Side-chain replacements in a minibinder against a DinB superfamily protein

The target is a DinB superfamily protein from Niabella.

Target sequence: MRSQPLLDALVLLSEEHTRFAEVLQTLPGASLTQRPPCGGWNVLECMEHLNRYSIFYLREIDAVIQKAASRPAGNFKPGVLGNYFCKIIHPDSSQKAMKTSQPMNTQNARLTPAVLTDFISHQQQFLQLLEKARGINIGKEKTGTSLSRMIRLKLGDTLRFVAYHNERHVRQARNVIAISG

Starting binder sequence: SELDELLKELGFDVDIDFDDDLDDDSDMSEEELIEYAKKIIKENKGDPKKVKKGTILILAVIAGAKHF

A model of the two together, with the target as the first chain:
């Protein structure tokens, strides 16, 4: 796939996630903490889950970009493992019920609307990193993963994974609001 | 992470790059990826580095399927 169009798509998607969080800031606290009828996370829990992933991945991505000496390539070829992770996390291609590891599970956390301010701040950092990524080879640079730091994926796949994971839980949060409305 | 701890206990203490390019239009399922990793192990029995990479690929696919 073409590298710059890929990065353009990730920027647009992440800007939509930011605007969604800004809309959430205008809602009553009851809407943010109400649970779906069948159980599962409320809106704040969805967004805090994304915050915990951002704390890990923004650090990994920033460290790689700061040390990168590569030049941009016109094409990006997804990695075999990285593309598989992007496939299973993306809500359009995943066939599995959502699951989370113990450290990333936010259910029953005591959460406040400050979660949304944190998410917006993380999105601003991610957008800055996406712009910096335009100047390096996202197919040659590598990051660790939240599963294991010893498992390294292409930066382009990590950027995709972060954006698609955000989409997954933004859609989950949007559905909780729609059902409750 | 649980995977990180398992890999450390198995003696894997070096970062592994999973940068094998995906073939055009190829969309691998979990089962296809596991078979791909098994093929790497079988075809490279004399190369401990490739055997380790294939083994870790299987573990990463399973861990990803459970946690993502």
């Amino acid at each position: 796939m073409r590298s710059q169009p890929l990065l353009d798509a990730l920027v647009l998607l992440s800007e939509e996630h930011t605007r969604f969080a800004e809309v959430l800031q205008t809602l009553p606290g009851a809407s943010l903490t109400q649970r779906p009828p069948c159980g599962g996370w409320n809106v704040l829990e969805c967004m805090e889950h994304l915050n915990r992933y951002s704390i890990f991945y923004l650090r990994e991505i920033d460290a790689v970009i700061q040390k990168a000496a590569s030049r941009p390539a016109g094409n990006f070829k997804p990695g075999v493992l990285g593309n598989y992770f992007c496939k299973i996390i993306h809500p359009d291609s995943s066939q599995k019920a959502m699951k989370t590891s113990q450290p990333m599970n936010t259910q029953n956390a005591r959460l406040t609307p400050a979660v949304l301010t944190d998410f917006i701040s993380h999105q601003q950092q991610f957008l800055q990193l996406l712009e910096k990524a335009r100047g390096i080879n996202i197919g040659k640079e590598k990051t660790g993963t939240s599963l294991s730091r010893m498992i390294r994926l292409k930066l382009g796949d990590t950027l995709r994974f972060v954006a698609y994971h955000n989409e997954r839980h933004v859609r989950q949060a949007r559905n909780v609001i729609a059902i409750s409305g | 992470s649980e995977l990180d701890e398992l890999l450390k206990e198995l003696g894997f203490d070096v970062d592994i790059d999973f940068d094998d390019d995906l073939d055009d239009d190829s969309d691998m399922s979990e089962e296809e990826l596991i078979e791909y990793a098994k093929k790497i192990i079988k075809e490279n029995k004399g190369d401990p580095k490739k055997v380790k990479k294939g083994t870790i690929l299987i573990l990463a696919v399973i861990a990803g399927a459970k946690h993502f």

Every structure and outcome here is a computed prediction about the interface, and none is a laboratory measurement.

1. Isoleucine in place of Asp17, in the binder's long loop, is predicted to be helpful. The aspartate forms a salt bridge with target Arg152. Isoleucine gives up that charge pairing but still rests against the arginine and also reaches target Met150, so nonpolar contact may be worth more here. Elsewhere, binder Met28 meets target Val80, and a hydrogen bond to target Lys96 disappears. This design becomes the running best.

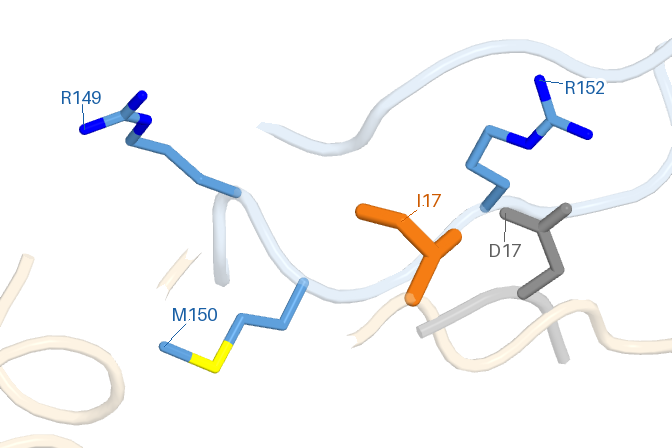
Isoleucine (orange) in place of Asp17 (gray), with target Arg149, Met150 and Arg152 in blue. Dashes in these pictures mark polar contacts in a single prediction; the text counts only contacts that most of the models share.

2. Tyrosine in place of Lys66, in the binder's third helix, leaves predicted binding about the same. The lysine has no lasting partner on the target, and the ring only grazes target Lys99, so it seems to have little surface to work with. The running best stands.

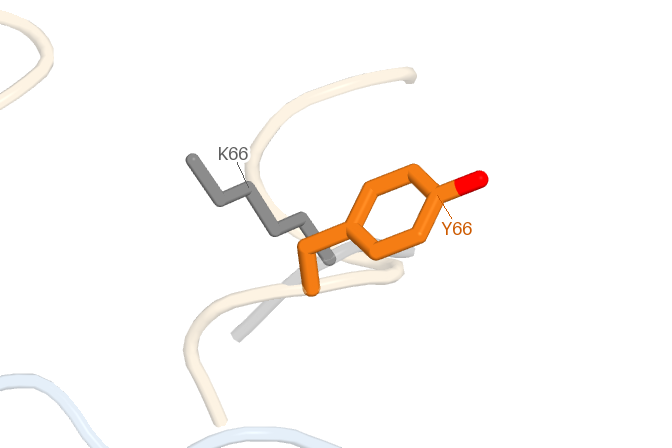
Tyrosine in place of Lys66, with no target residue near enough to draw.

3. With methionine in place of Asp20 in the long loop and serine in place of Phe68 at the binder's end, predicted binding is far weaker. Asp20 hydrogen-bonds to the backbone of target Val80, Leu81 and Gly82, whereas methionine only leans on target Leu81 and Ile151. Phe68 nestles among target Phe85, Ile88, Ile89 and Phe161, a hydrophobic patch that the small serine leaves empty. Either loss could explain the drop, and neither replacement is kept.

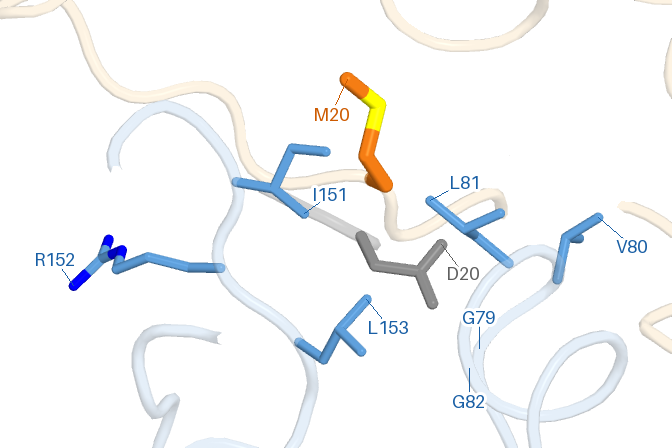
Methionine in place of Asp20, near target Val80, Leu81, Gly82 and Ile151.

4. Glutamate in place of Ile16 in the long loop, together with phenylalanine in place of His67 in the third helix, is predicted to be harmless. Position 16 only brushes target Met150 before and after, and either ring at 67 lies against target Leu147. With no clear gain, the running best is unchanged.

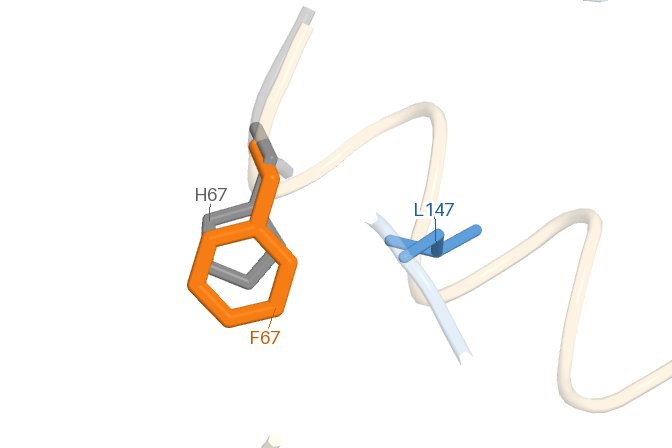
Phenylalanine in place of His67, beside target Leu147.

5. Methionine in place of Ala65, in the third helix, makes little difference to predicted binding. Both residues skim target Tyr84 and Ile88, and the longer side chain finds no firm contact. The running best keeps its alanine.

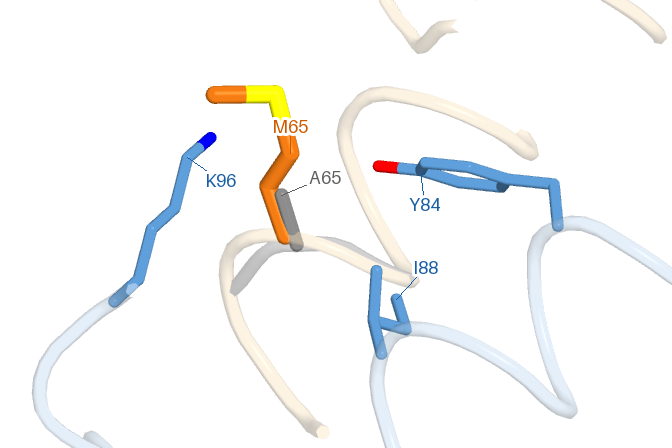
Methionine in place of Ala65, with target Tyr84, Ile88 and Lys96.

6. Glutamate in place of Asp20 is predicted to be harmful. It retains the charge and the hydrogen bonds to the backbone of target Val80, Leu81 and Gly82, and even adds contacts. However, binder Ile17 leaves target Met150, and binder Asp21 loses its salt bridge to target Lys142. Making room for the extra methylene group may disturb the surrounding loop, and aspartate stays.

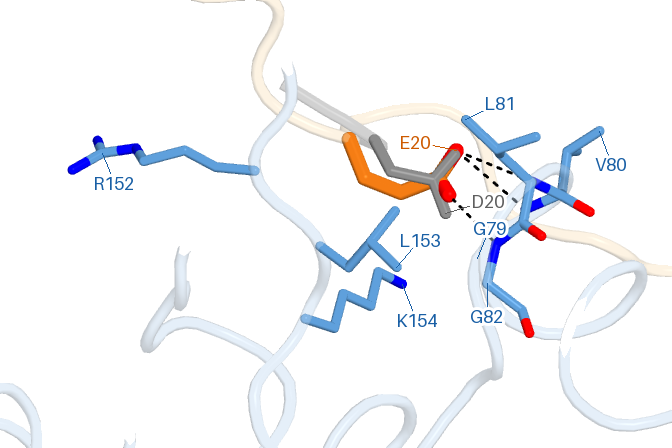
Glutamate in place of Asp20, with target Gly79 to Gly82 and Arg152 to Lys154.

7. This round puts arginine in place of Asp4 in the first helix and leucine in place of Val61 in the third, and predicted binding is much weaker. Asp4 hydrogen-bonds to target Ser148 and the backbone of Arg149, while the new arginine holds no stable contact, perhaps because it is too long or is repelled by Arg149. Leucine still touches target Tyr84 and adds Leu81, but the hydrogen bond from its backbone to Tyr84 is gone. The effects cannot be separated, and both replacements are dropped.

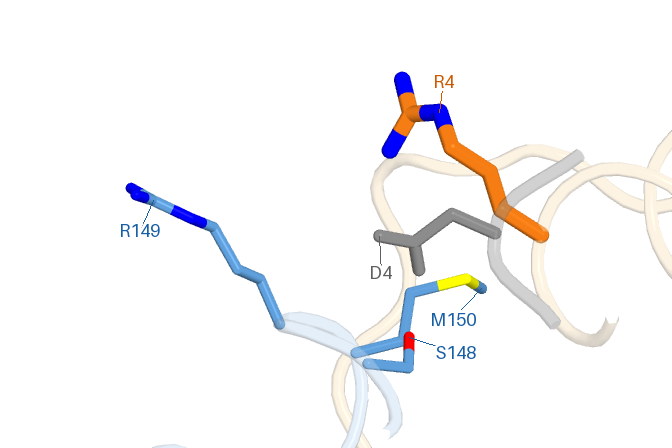
Arginine in place of Asp4, near target Ser148, Arg149 and Met150.

8. Histidine in place of Asp20 weakens predicted binding. The ring touches target Val80 and their backbones pair, but the bonds to target Leu81 and Gly82 vanish. Binder Phe18 also loses its backbone pairing with target Met150 and Arg152. A compact carboxylate seems to fit this site better than a bulky ring, and the running best is retained.

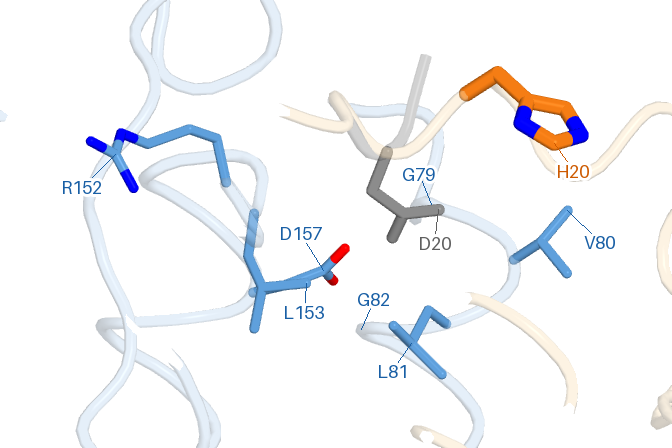
Histidine in place of Asp20, with target Gly79 to Gly82, Arg152 and Asp157.

9. Serine in place of Leu3, in the first helix, is predicted to be harmful. Leucine lies against target Leu147 and Ser148, which serine hardly reaches. The likely cost is lost nonpolar contact with the target's leucine, and the replacement is discarded.

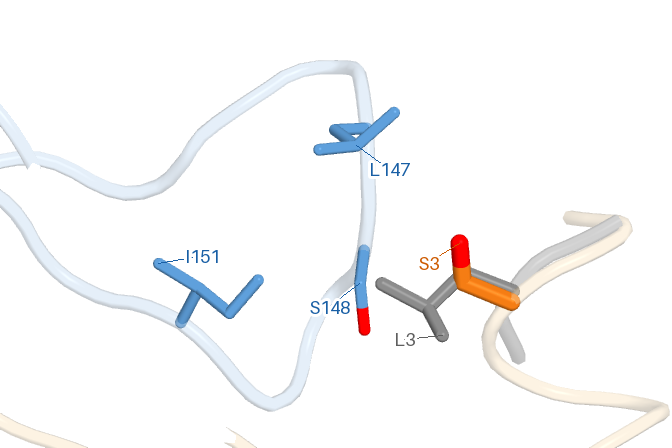
Serine in place of Leu3, with target Leu147, Ser148 and Ile151.

10. Arginine in place of Ile16 and histidine in place of Asp20, both in the long loop, give weaker predicted binding. Position 16 remains at the fringe of target Met150. Histidine now touches target Leu81 and bonds to the backbone of Arg152, but lacks the aspartate's bonds to target Val80, Leu81 and Gly82. Round 8 suggests that histidine is enough to account for the decline. Neither replacement is carried forward.

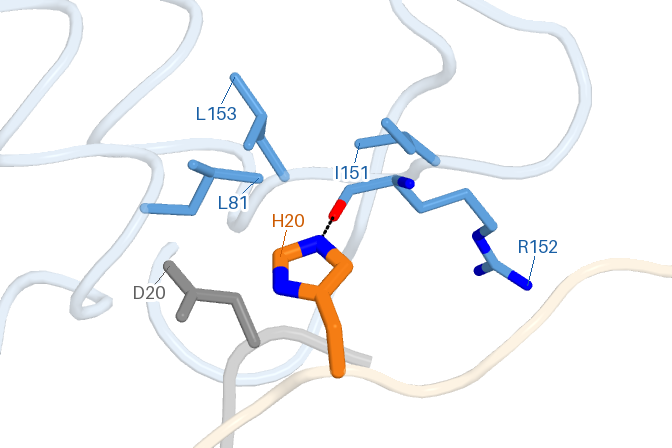
Histidine in place of Asp20, near target Leu81, Ile151, Arg152 and Leu153.

11. Tyrosine in place of Asp13, early in the long loop, is predicted to be very harmful. Both side chains only graze target Met150, so their own contacts do not explain the result. Binder Val14, Ile17 and Phe18 lose interactions with Met150 while Lys8 and Ile16 gain them, which suggests that the loop shifts along the target. Asp13 stays.

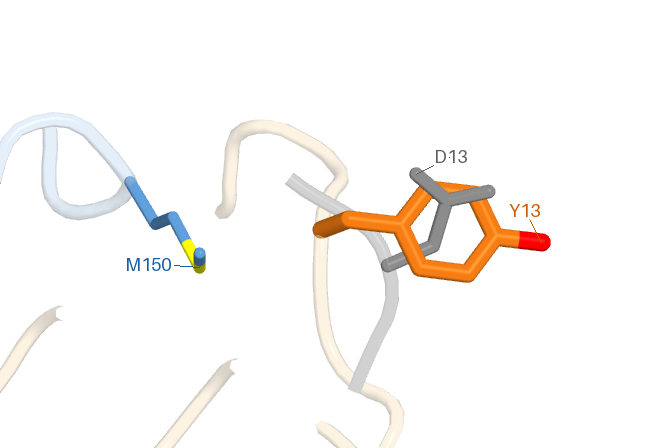
Tyrosine in place of Asp13, beside target Met150.

12. With isoleucine in place of Asp20 in the loop and tryptophan in place of Ile56 in the third helix, predicted binding falls sharply. Isoleucine's side chain cannot form hydrogen bonds and meets only target Val80. Tryptophan keeps the contact with target Ile151, adds Leu81 and bonds to the backbone of Met150. Losing Asp20 is a plausible cause, though the tryptophan's own effect is unknown. The pair is set aside.

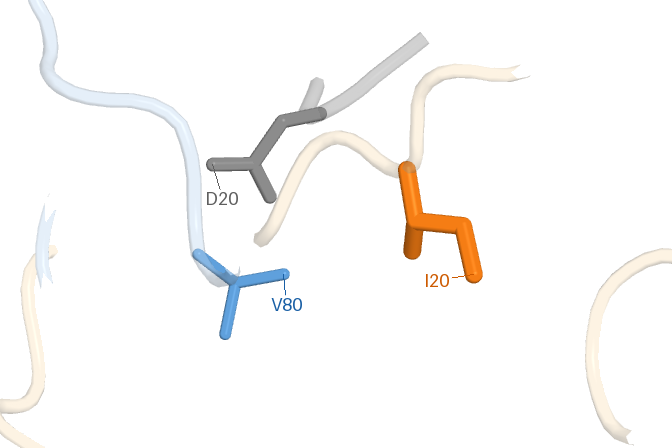
Isoleucine in place of Asp20, beside target Val80.

13. Asparagine in place of Leu57, in the third helix, makes predicted binding far weaker. Leucine sits against target Leu81, whereas the similarly sized but polar asparagine finds no lasting partner. Binder Phe18 also parts from Leu81, and binder Asp27 from target Lys87. The position appears to need a hydrophobic side chain, and leucine remains.

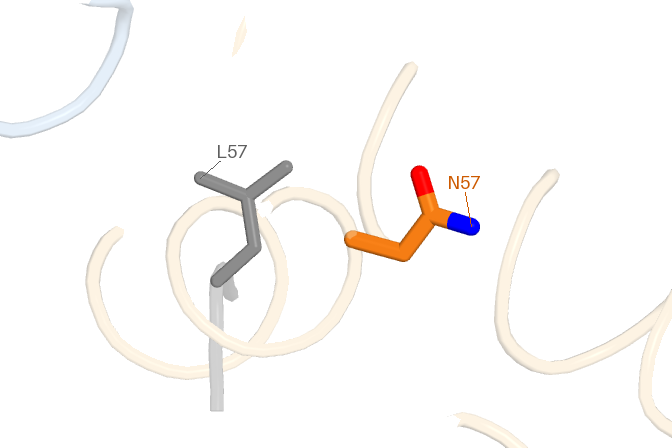
Asparagine in place of Leu57, with no target residue near enough to draw.

14. Leucine in place of Phe18 in the long loop, with alanine in place of Glu30 in the second helix, is predicted to be helpful. Leucine preserves the backbone pairing with target Met150 and Arg152 but gives up the ring's contact with target Leu81. Alanine still touches target Tyr84, without the glutamate's hydrogen bond. These losses do not explain the gain, and neither replacement can be credited alone. Both enter the running best, joining Ile17.

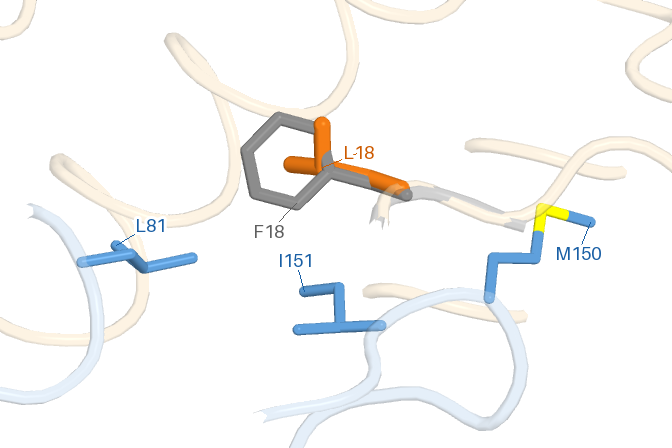
Leucine in place of Phe18, with target Leu81, Met150 and Ile151.

15. Glutamine in place of Ile17 in the loop and methionine in place of Val61 in the third helix weaken predicted binding. Glutamine stays against target Arg152 and bonds to the backbone of Arg149, but loses Met150. Methionine reproduces the valine's contacts with target Tyr84. This fits the idea from round 1 that nonpolar contact at 17 matters, although methionine may share the blame. The running best is unchanged.

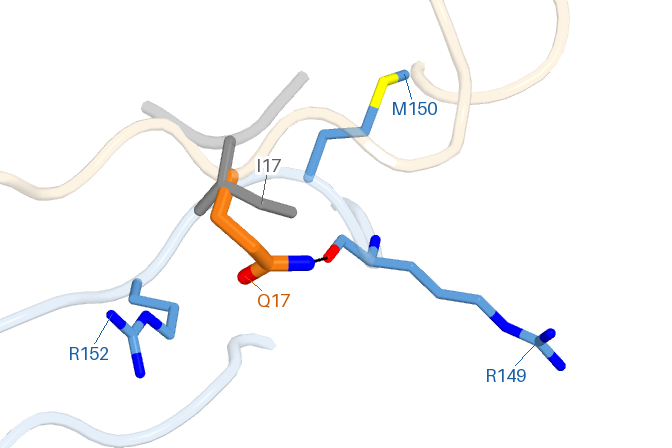
Glutamine in place of Ile17, with target Arg149, Met150 and Arg152.

16. Isoleucine in place of Leu57 and alanine in place of Val61, a turn apart in the third helix, are predicted to be very harmful together. They keep their respective partners, target Leu81 and Tyr84, so direct contacts do not account for the drop. Altered shape and reduced bulk may reseat the binder, since more distant contacts with target Leu147, Met150 and Lys142 are lost. Neither is kept.

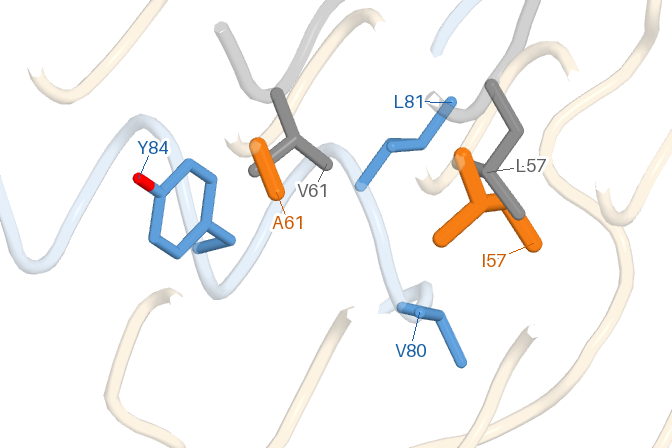
Alanine in place of Val61 and isoleucine in place of Leu57, with target Val80, Leu81 and Tyr84.

17. Phenylalanine in place of Leu18 in the loop, with alanine in place of Gly64 in the third helix, leaves predicted binding essentially level. The restored ring regains target Leu81, and alanine's methyl group settles against target Phe85, which glycine only brushes. Meanwhile, the backbone of binder Phe68 loses its hydrogen bond to target Arg168. Gains and losses may cancel, and the running best stands.

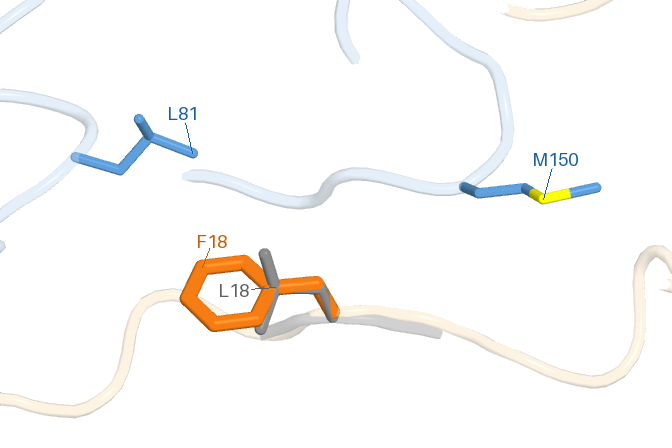
Phenylalanine in place of Leu18, with target Leu81 and Met150.

The best design overall comes from round 14, with isoleucine in place of Asp17, leucine in place of Phe18 and alanine in place of Glu30. Its predicted binding is far stronger than the starting binder's, and its interface is modelled with confidence.

Final binder sequence: SELDELLKELGFDVDIILDDDLDDDSDMSAEELIEYAKKIIKENKGDPKKVKKGTILILAVIAGAKHF

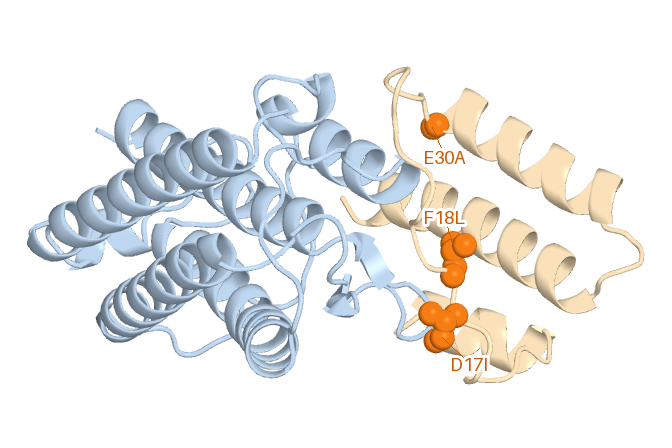
The final complex, with the target pale blue, the binder pale orange and the side chains that differ from the start as orange spheres.

Against this target, the predictions favor a binder loop that hydrogen-bonds to the target's backbone, flanked by hydrophobic contacts. In that loop, binder position 20 favors aspartate, which bonds to target Val80, Leu81 and Gly82. Every design that replaces it fares worse, even with glutamate. Position 17 favors a nonpolar side chain such as isoleucine against target Met150 and Arg152, while position 18 pairs with their backbone as either leucine or phenylalanine.

Outside the loop, the predictions favor binder Leu3 against target Leu147 and binder Leu57 against target Leu81. They also support a short acid at binder position 4 near target Ser148 and Arg149, binder Ala30 and Val61 against target Tyr84, and the ring of binder Phe68 in the hydrophobic patch around target Phe85, although this evidence comes only from paired replacements.

The predictions argue against polar side chains at binder positions 3 and 57, and against tyrosine at 13, even though that position hardly touches the target. The replacements tried at 16 and at 64 to 67 bring no evident benefit. Added contacts alone are a poor guide here, and most designs with weaker predicted binding also lose some of the loop's hold on target Met150.